Student: How does this 68-residue minibinder sit on its target, liver basic fatty acid-binding protein 10b from Cypriniformes?

Starting design: MISEEELLRELEEEERPFRETIRRRGGGLLIQDLDQLAAYRFEYEALKAGFSPEEVERMFERFVRALQ

Target: MAVDFNGSWKLYEQENAEEFLRALSAPEHYIRMLQEVRPVTVIRQQGEEFSISVQTALRSNTNTFRIGTESEFTTLDGQKINATARLIDGKIVIESEKFTHVRELRDGEMLETLTAGHVTFIRRSRRI

Here is the predicted structure of the unmutated complex.
């Protein structure tokens, strides 16, 4: 397994964000805001343990997990969800019956693919 | 100019039903991904309304408590 996610990754392109958010019935200002922000994602990888921090203008939100181990995450509204991240063909895959988030490296860039039903949202980031 | 209390109420009242809709559709895992968007949305709207960064950070903590 030669894939190394370590680094700081600057979002530079998004595909299909509007269609994805409209399919989720997101408020209109989410769609507008999403086109204006370019967050940095900091990934620390040590063996099978990952720390992924997404930075906004004023704060940082960090999730830590181990591949193959069920992790409990607490959402902003205080709900708890359980998820297990897996490594499949060098990709970090977190999935449920209806939603999937895949992170992969392609040509030295990070590609995130989010799927909700039949709608797919793609985010592309460069190492900085 | 909108007050801190009015802005918090408006943003919470919009965010709560959106989250409930996603959760009802079986999207609990997606809400984890959307938490980043919610934080960006809050910061964006509060800064645009003229609040200082320090005020926005304090207001965000109130916003999070209101969602819970």
């Amino acid at each position: 397994m030669a894939v190394d996610f370590n680094g700081s990754w600057k979002l530079y392109e998004q595909e299909n964000a509007e269609e994805f958010l409209r399919a989720l019935s997101a408020p209109e200002h989410y769609i507008r805001m999403l086109q204006e922000v370019r967050p940095v994602t900091v990934i620390r990888q040590q063996g099978e343990e990952f720390s992924i921090s997404v930075q906004t203008a004023l704060r940082s939100n960090t999730n830590t997990f181990r591949i193959g181990t069920e992790s409990e995450f607490t959402t902003l509204d205080g709900q708890k969800i359980n998820a297990t991240a897996r490594l499949i063909d060098g990709k970090i895959v977190i999935e449920s019956e209806k939603f999937t988030h895949v992170r992969e490296l392609r040509d030295g860039e990070m590609l995130e693919t989010l799927t909700a039903g039949h709608v797919t949202f793609i985010r592309r980031s460069r190492r900085i | 100019m909108i007050s801190e209390e009015e802005l918090l109420r408006e943003l919470e009242e919009e965010e709560r039903p959106f989250r409930e809709t996603i959760r009802r559709r079986g999207g609990g895992l997606l809400i984890q991904d959307l938490d980043q968007l919610a934080a960006y949305r809050f910061e964006y709207e509060a800064l645009k309304a003229g609040f200082s960064p320090e005020e926005v950070e304090r207001m965000f903590e109130r916003f999070v408590r209101a969602l819970q």

Tutor: Helix 2 supplies the central contacts, with binder L29 against target I81 and I94, and binder Q32 against target F73. On helix 1, F18 covers target L24 through P27, while R19 and R23 form salt bridges with target D77. Helix 3 rests on target L58 and L76. All structures here are modelled, and every verdict on binding is a prediction drawn from them, not a measurement.

Student: What do the binder swaps D35M and A39L do?

Tutor: That mutant ranks far lower, so the starting design remains the template, our best so far. Methionine cannot reproduce binder D35's hydrogen bond to the target L76 backbone, while binder A39 had no steady partner. The mutant cannot be placed reliably, leaving the cause uncertain.

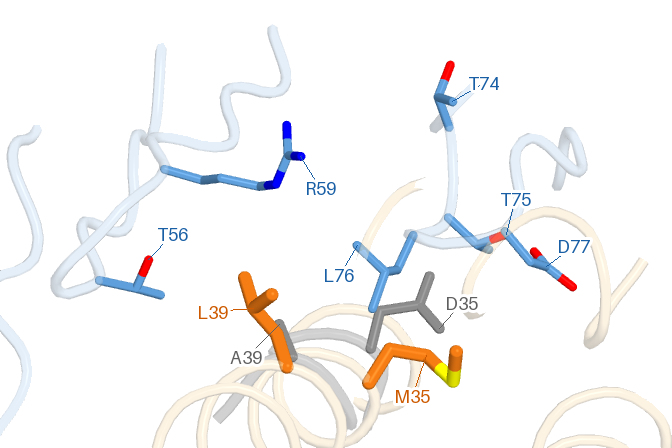
D35M and A39L near target R59, T75 and L76, with old side chains gray, new ones orange and target residues blue. The close-ups each come from a single predicted structure, whose polar contacts are dashed; only those that persist from model to model count as bonds in the text.

Student: And R19H, R25V and I31N?

Tutor: They are strongly disfavored by the calculation, with no dependable pose. The lost arginines bonded to target D77 and the target A23 backbone, and the isoleucine touched target T75. Any of these losses could matter.

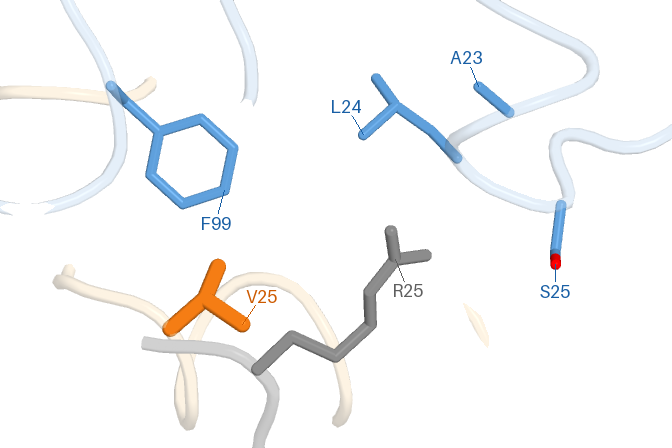
R25V, overlaid on the earlier pose near target A23 and L24.

Student: What about I31V with Q32H?

Tutor: This pair is predicted to improve binding greatly and becomes the template. Valine keeps the contact with target T75. Histidine stays against target F73, reaches target T75 and adds a hydrogen bond to target N63. A ring with polar nitrogens plausibly suits this mixed aromatic and polar patch, though neither swap appears alone.

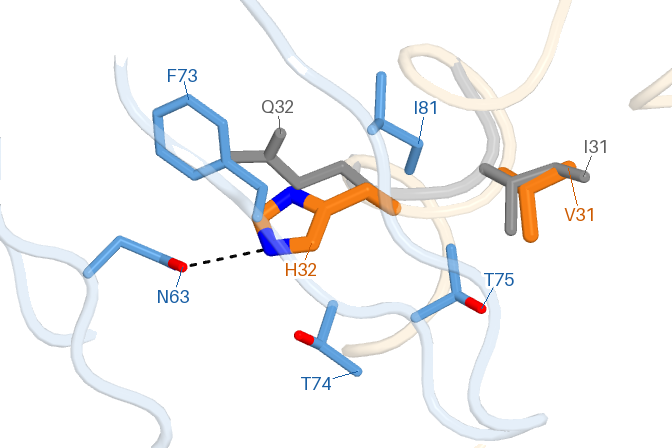
Q32H and I31V beside target N63, F73 and T75.

Student: How do G26A, A39E and K48R fare?

Tutor: The mutant ranks higher, and all three carry forward. Where alanine had no steady contact, binder E39 forms a salt bridge with target R59 and a hydrogen bond to target N61. That may explain the gain, but the swaps are not separated. Binder position 26 still only grazes the target, and 48 has no steady partner.

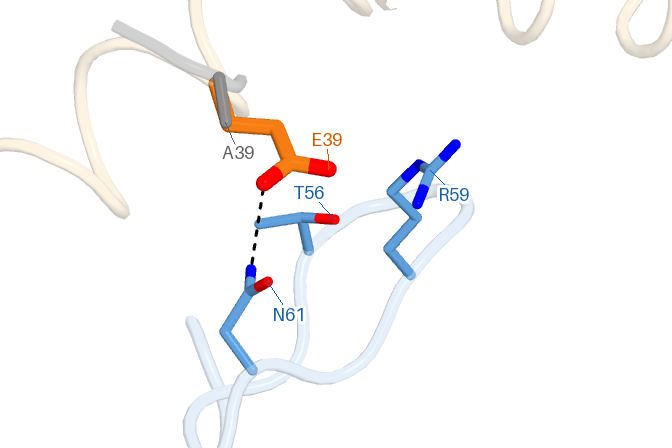
A39E among target T56, R59 and N61.

Student: What happens with F18M and R25M?

Tutor: The modelled interaction gets much weaker, and the pose shifts. Phenylalanine spanned target L24 through P27 and Y30, whereas methionine reaches only P27. Binder position 25 also loses its hydrogen bond to target A23. Methionine seems to replace neither a broad ring nor a hydrogen-bond donor.

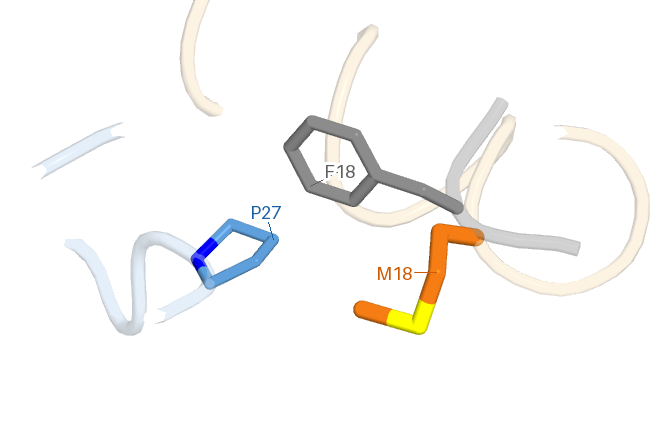
F18M near target P27, with the old binder overlaid on the new pose.

Student: And E14F, R19H and Q68N?

Tutor: They rank far lower, with no trustworthy placement. Binder E14 lay against target P27, and binder R19 and Q68 met target D77. Histidine, shorter and mostly neutral, would probably lose the salt bridge.

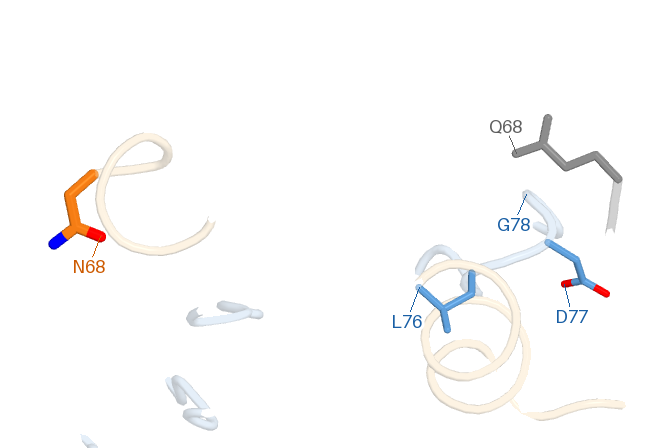
Q68N, overlaid on the earlier pose near target L76 and D77.

Student: What about R23P and Q36P?

Tutor: These are predicted to impair binding severely, and the pose is unresolved. Binder R23 bonded to target D77 and Q79, and binder Q36 touched target V54. Both sit in helices, which proline may distort because it lacks a backbone amide hydrogen.

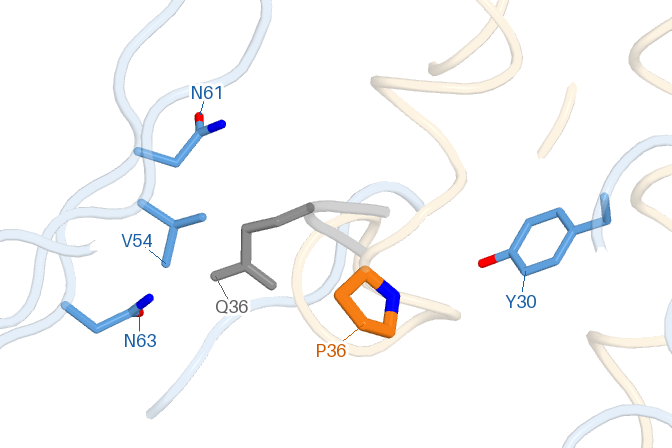
Q36P, overlaid on the earlier pose near target V54 and N61.

Student: How about A26L, L29F and V64W?

Tutor: The calculation strongly disfavors them and finds no reliable arrangement. All add bulk: binder 26 and 29 near target F99, and binder 64 against target L76. Crowding is a plausible cause.

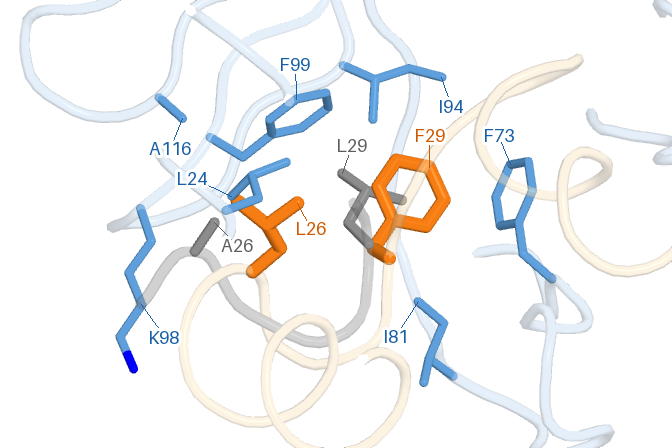
L29F and A26L near target I81, I94 and F99.

Student: What do T21V and Y40I give?

Tutor: A mutant that ranks far lower and cannot be confidently positioned. Binder T21 only brushed target L24 and S25, while binder Y40 leaned on target V37 and T56. Isoleucine branches close to the backbone and may fit poorly there.

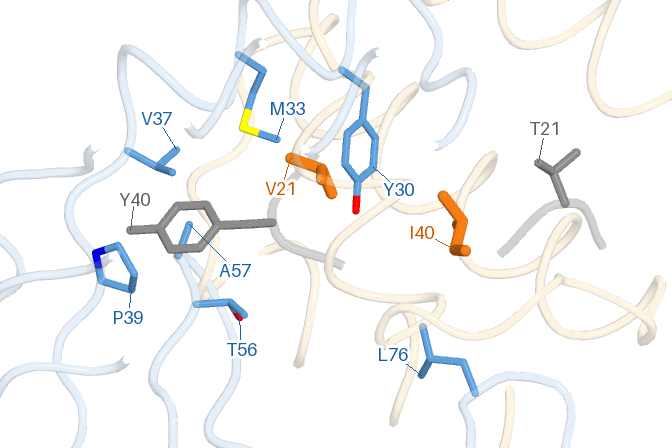
Y40I and T21V, overlaid on the earlier pose with target M33, V37 and T56.

Student: And L29I, H32F and Q36R?

Tutor: Predicted binding is much weaker, without a settled pose. Phenylalanine cannot make histidine's hydrogen bond to target N63. Isoleucine also changes the shape facing target I94, and arginine brings charge beside target V54, so the blame may be shared.

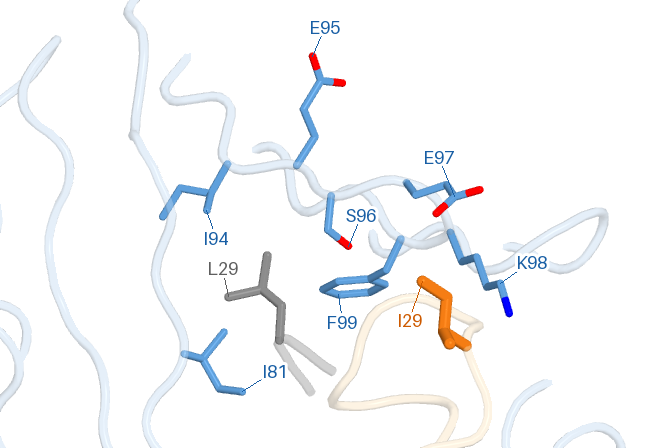
L29I, overlaid on the earlier pose near target I81, I94 and F99.

Student: What about L30A and Y40Q?

Tutor: This mutant is favored by the calculation and becomes the template. Glutamine keeps target T56 and trades target V37 for M33 and P39. Alanine keeps target F99 but gives up target F20, which binder L34 now touches. Smaller side chains may let helix 2 settle better, though their separate effects are unknown.

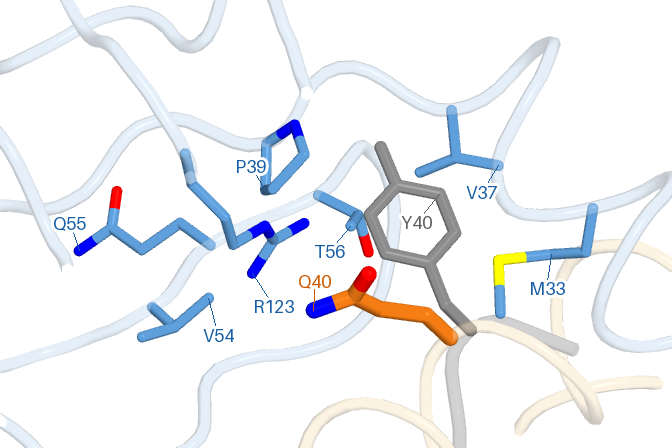
Y40Q among target M33, P39 and T56.

Student: How do R19T, L29E and E43A compare?

Tutor: They rank far lower, with no credible pose. The swaps remove the arginine paired with target D77 and the glutamate hydrogen-bonded to target T56 through R59. They also put a charge where leucine met hydrophobic target I81, I94 and F99. Each could be costly.

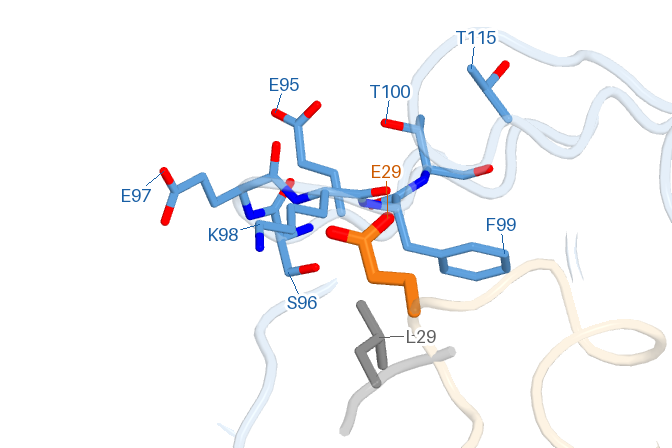
L29E, overlaid on the earlier pose near target E95, S96 and F99.

Student: And H32E with Y44R?

Tutor: The modelled interaction gets far weaker, and neither new residue holds a steady contact. Histidine had engaged target N63, F73 and T75, while tyrosine lay on target M33 and V37 and hydrogen-bonded to target E36. These sites may prefer polar rings to flexible charged chains.

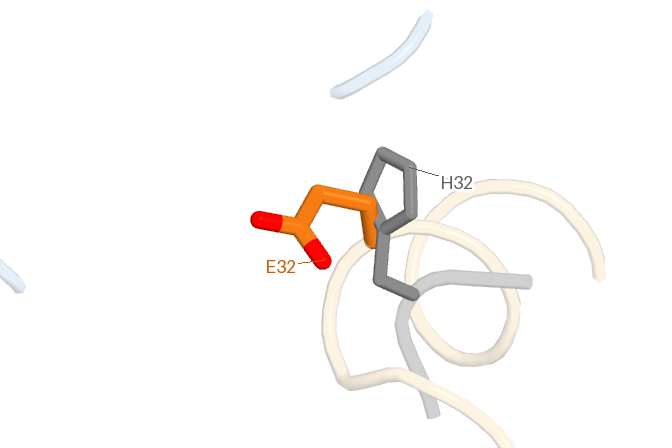
H32E, with the old binder overlaid on the new pose and no target residue close enough to draw.

Student: What follows from T21Y, A26D and L29F?

Tutor: They are heavily disfavored, and the binder adopts a different pose. Binder 21 loses target L24, binder 26 its light contacts, and binder 29 the whole patch around target I94. Both mutants containing L29F do poorly, but each carries other swaps.

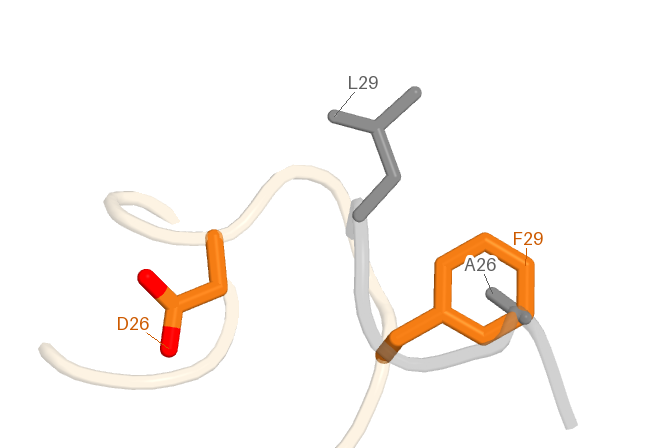
L29F and A26D, with the old binder overlaid on the new pose and no target residue within drawing range.

Student: What about A38E, R41G and R48E?

Tutor: They are predicted to impair binding greatly, leaving the placement uncertain. Glycine removes the side chain against target Y30 and M33 and may loosen helix 2, while binder E38 adds charge where alanine skimmed target Y30 and L76. Any relief of the repulsion between binder R48 and target R32 is apparently outweighed.

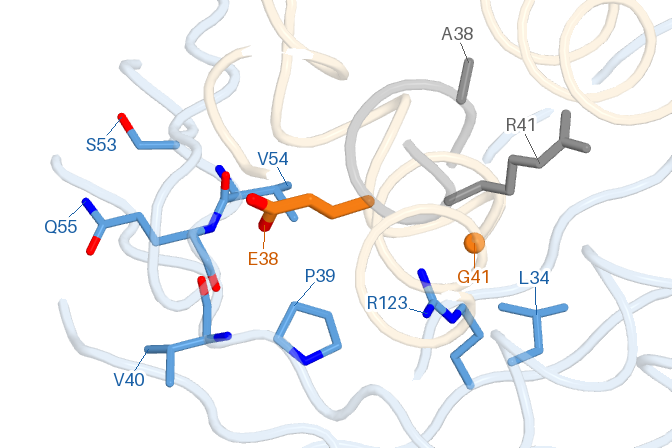
R41G and A38E, overlaid on the earlier pose with target L34, P39 and V54.

Student: And R25A, H32E and R41Y?

Tutor: That mutant ranks far lower. Binder 25 and 32 lose their hydrogen bonds to target A23 and N63, which may account for it, although glutamate still touches target F73. Tyrosine keeps target Y30 and exchanges target M33 for H29.

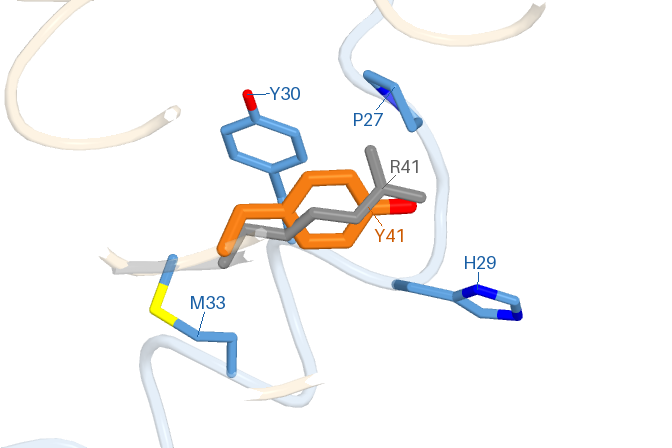
R41Y beside target H29, Y30 and M33.

Student: How do L37Q and R41W fare?

Tutor: They rank lower, so the template stands. Glutamine meets target Y30, D77 and G78, where leucine made only glancing contacts. Tryptophan keeps arginine's partners and hydrogen-bonds to the target H29 backbone. Those gains don't explain the drop, but losses elsewhere might, including binder L29's contact with target I81.

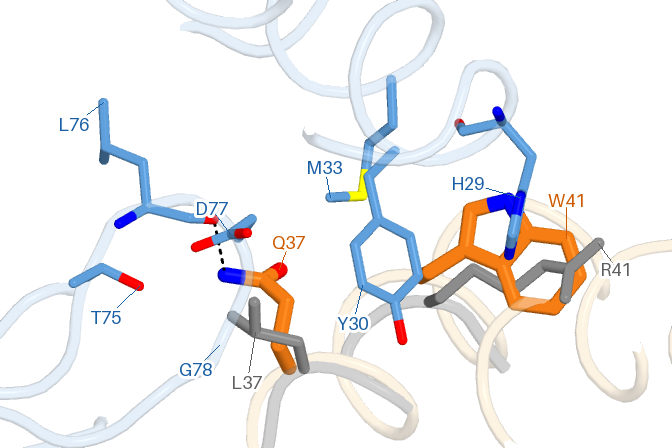
L37Q and R41W near target H29, Y30 and D77, with the old binder overlaid on the new pose.

Student: Which design comes out best overall?

Tutor: The one carrying G26A, L30A, I31V, Q32H, A39E, Y40Q and K48R. It ranks far higher than the start, with a confidently predicted interface.

Final design: MISEEELLRELEEEERPFRETIRRRAGGLAVHDLDQLAEQRFEYEALRAGFSPEEVERMFERFVRALQ

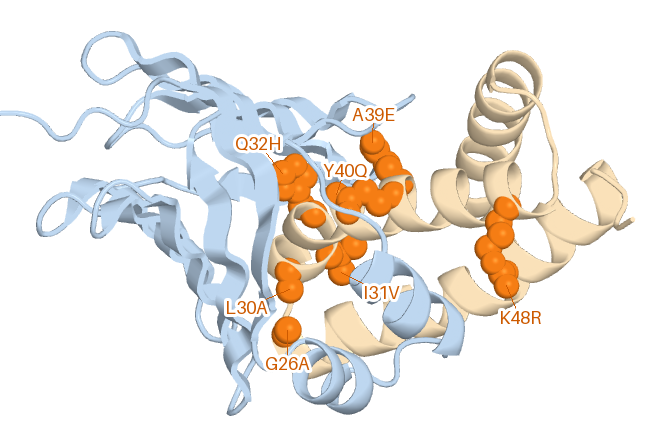
The final complex, with the target pale blue, the binder pale orange and side chains that differ from the start as orange spheres.

Student: So what does this target want from a binder?

Tutor: Swaps come in groups, so preferences at single positions are inferences. On binder helix 2, the predictions favor leucine at 29 for the hydrophobic patch, small residues at 30 and 31, and histidine at 32 for target N63 and F73. Further along, they favor glutamate at 39 for target N61, glutamine at 40, acidic groups at 35 and 43 for target loop backbones, and tyrosine at 44. On helix 1, they favor an aromatic ring at 18 and arginines at 19, 23 and 25, facing target D77 and A23. They disfavor designs that introduce proline or glycine into these helices, put bulk or charge at binder 26 and 29, or replace the polar rings at binder 32 and 44.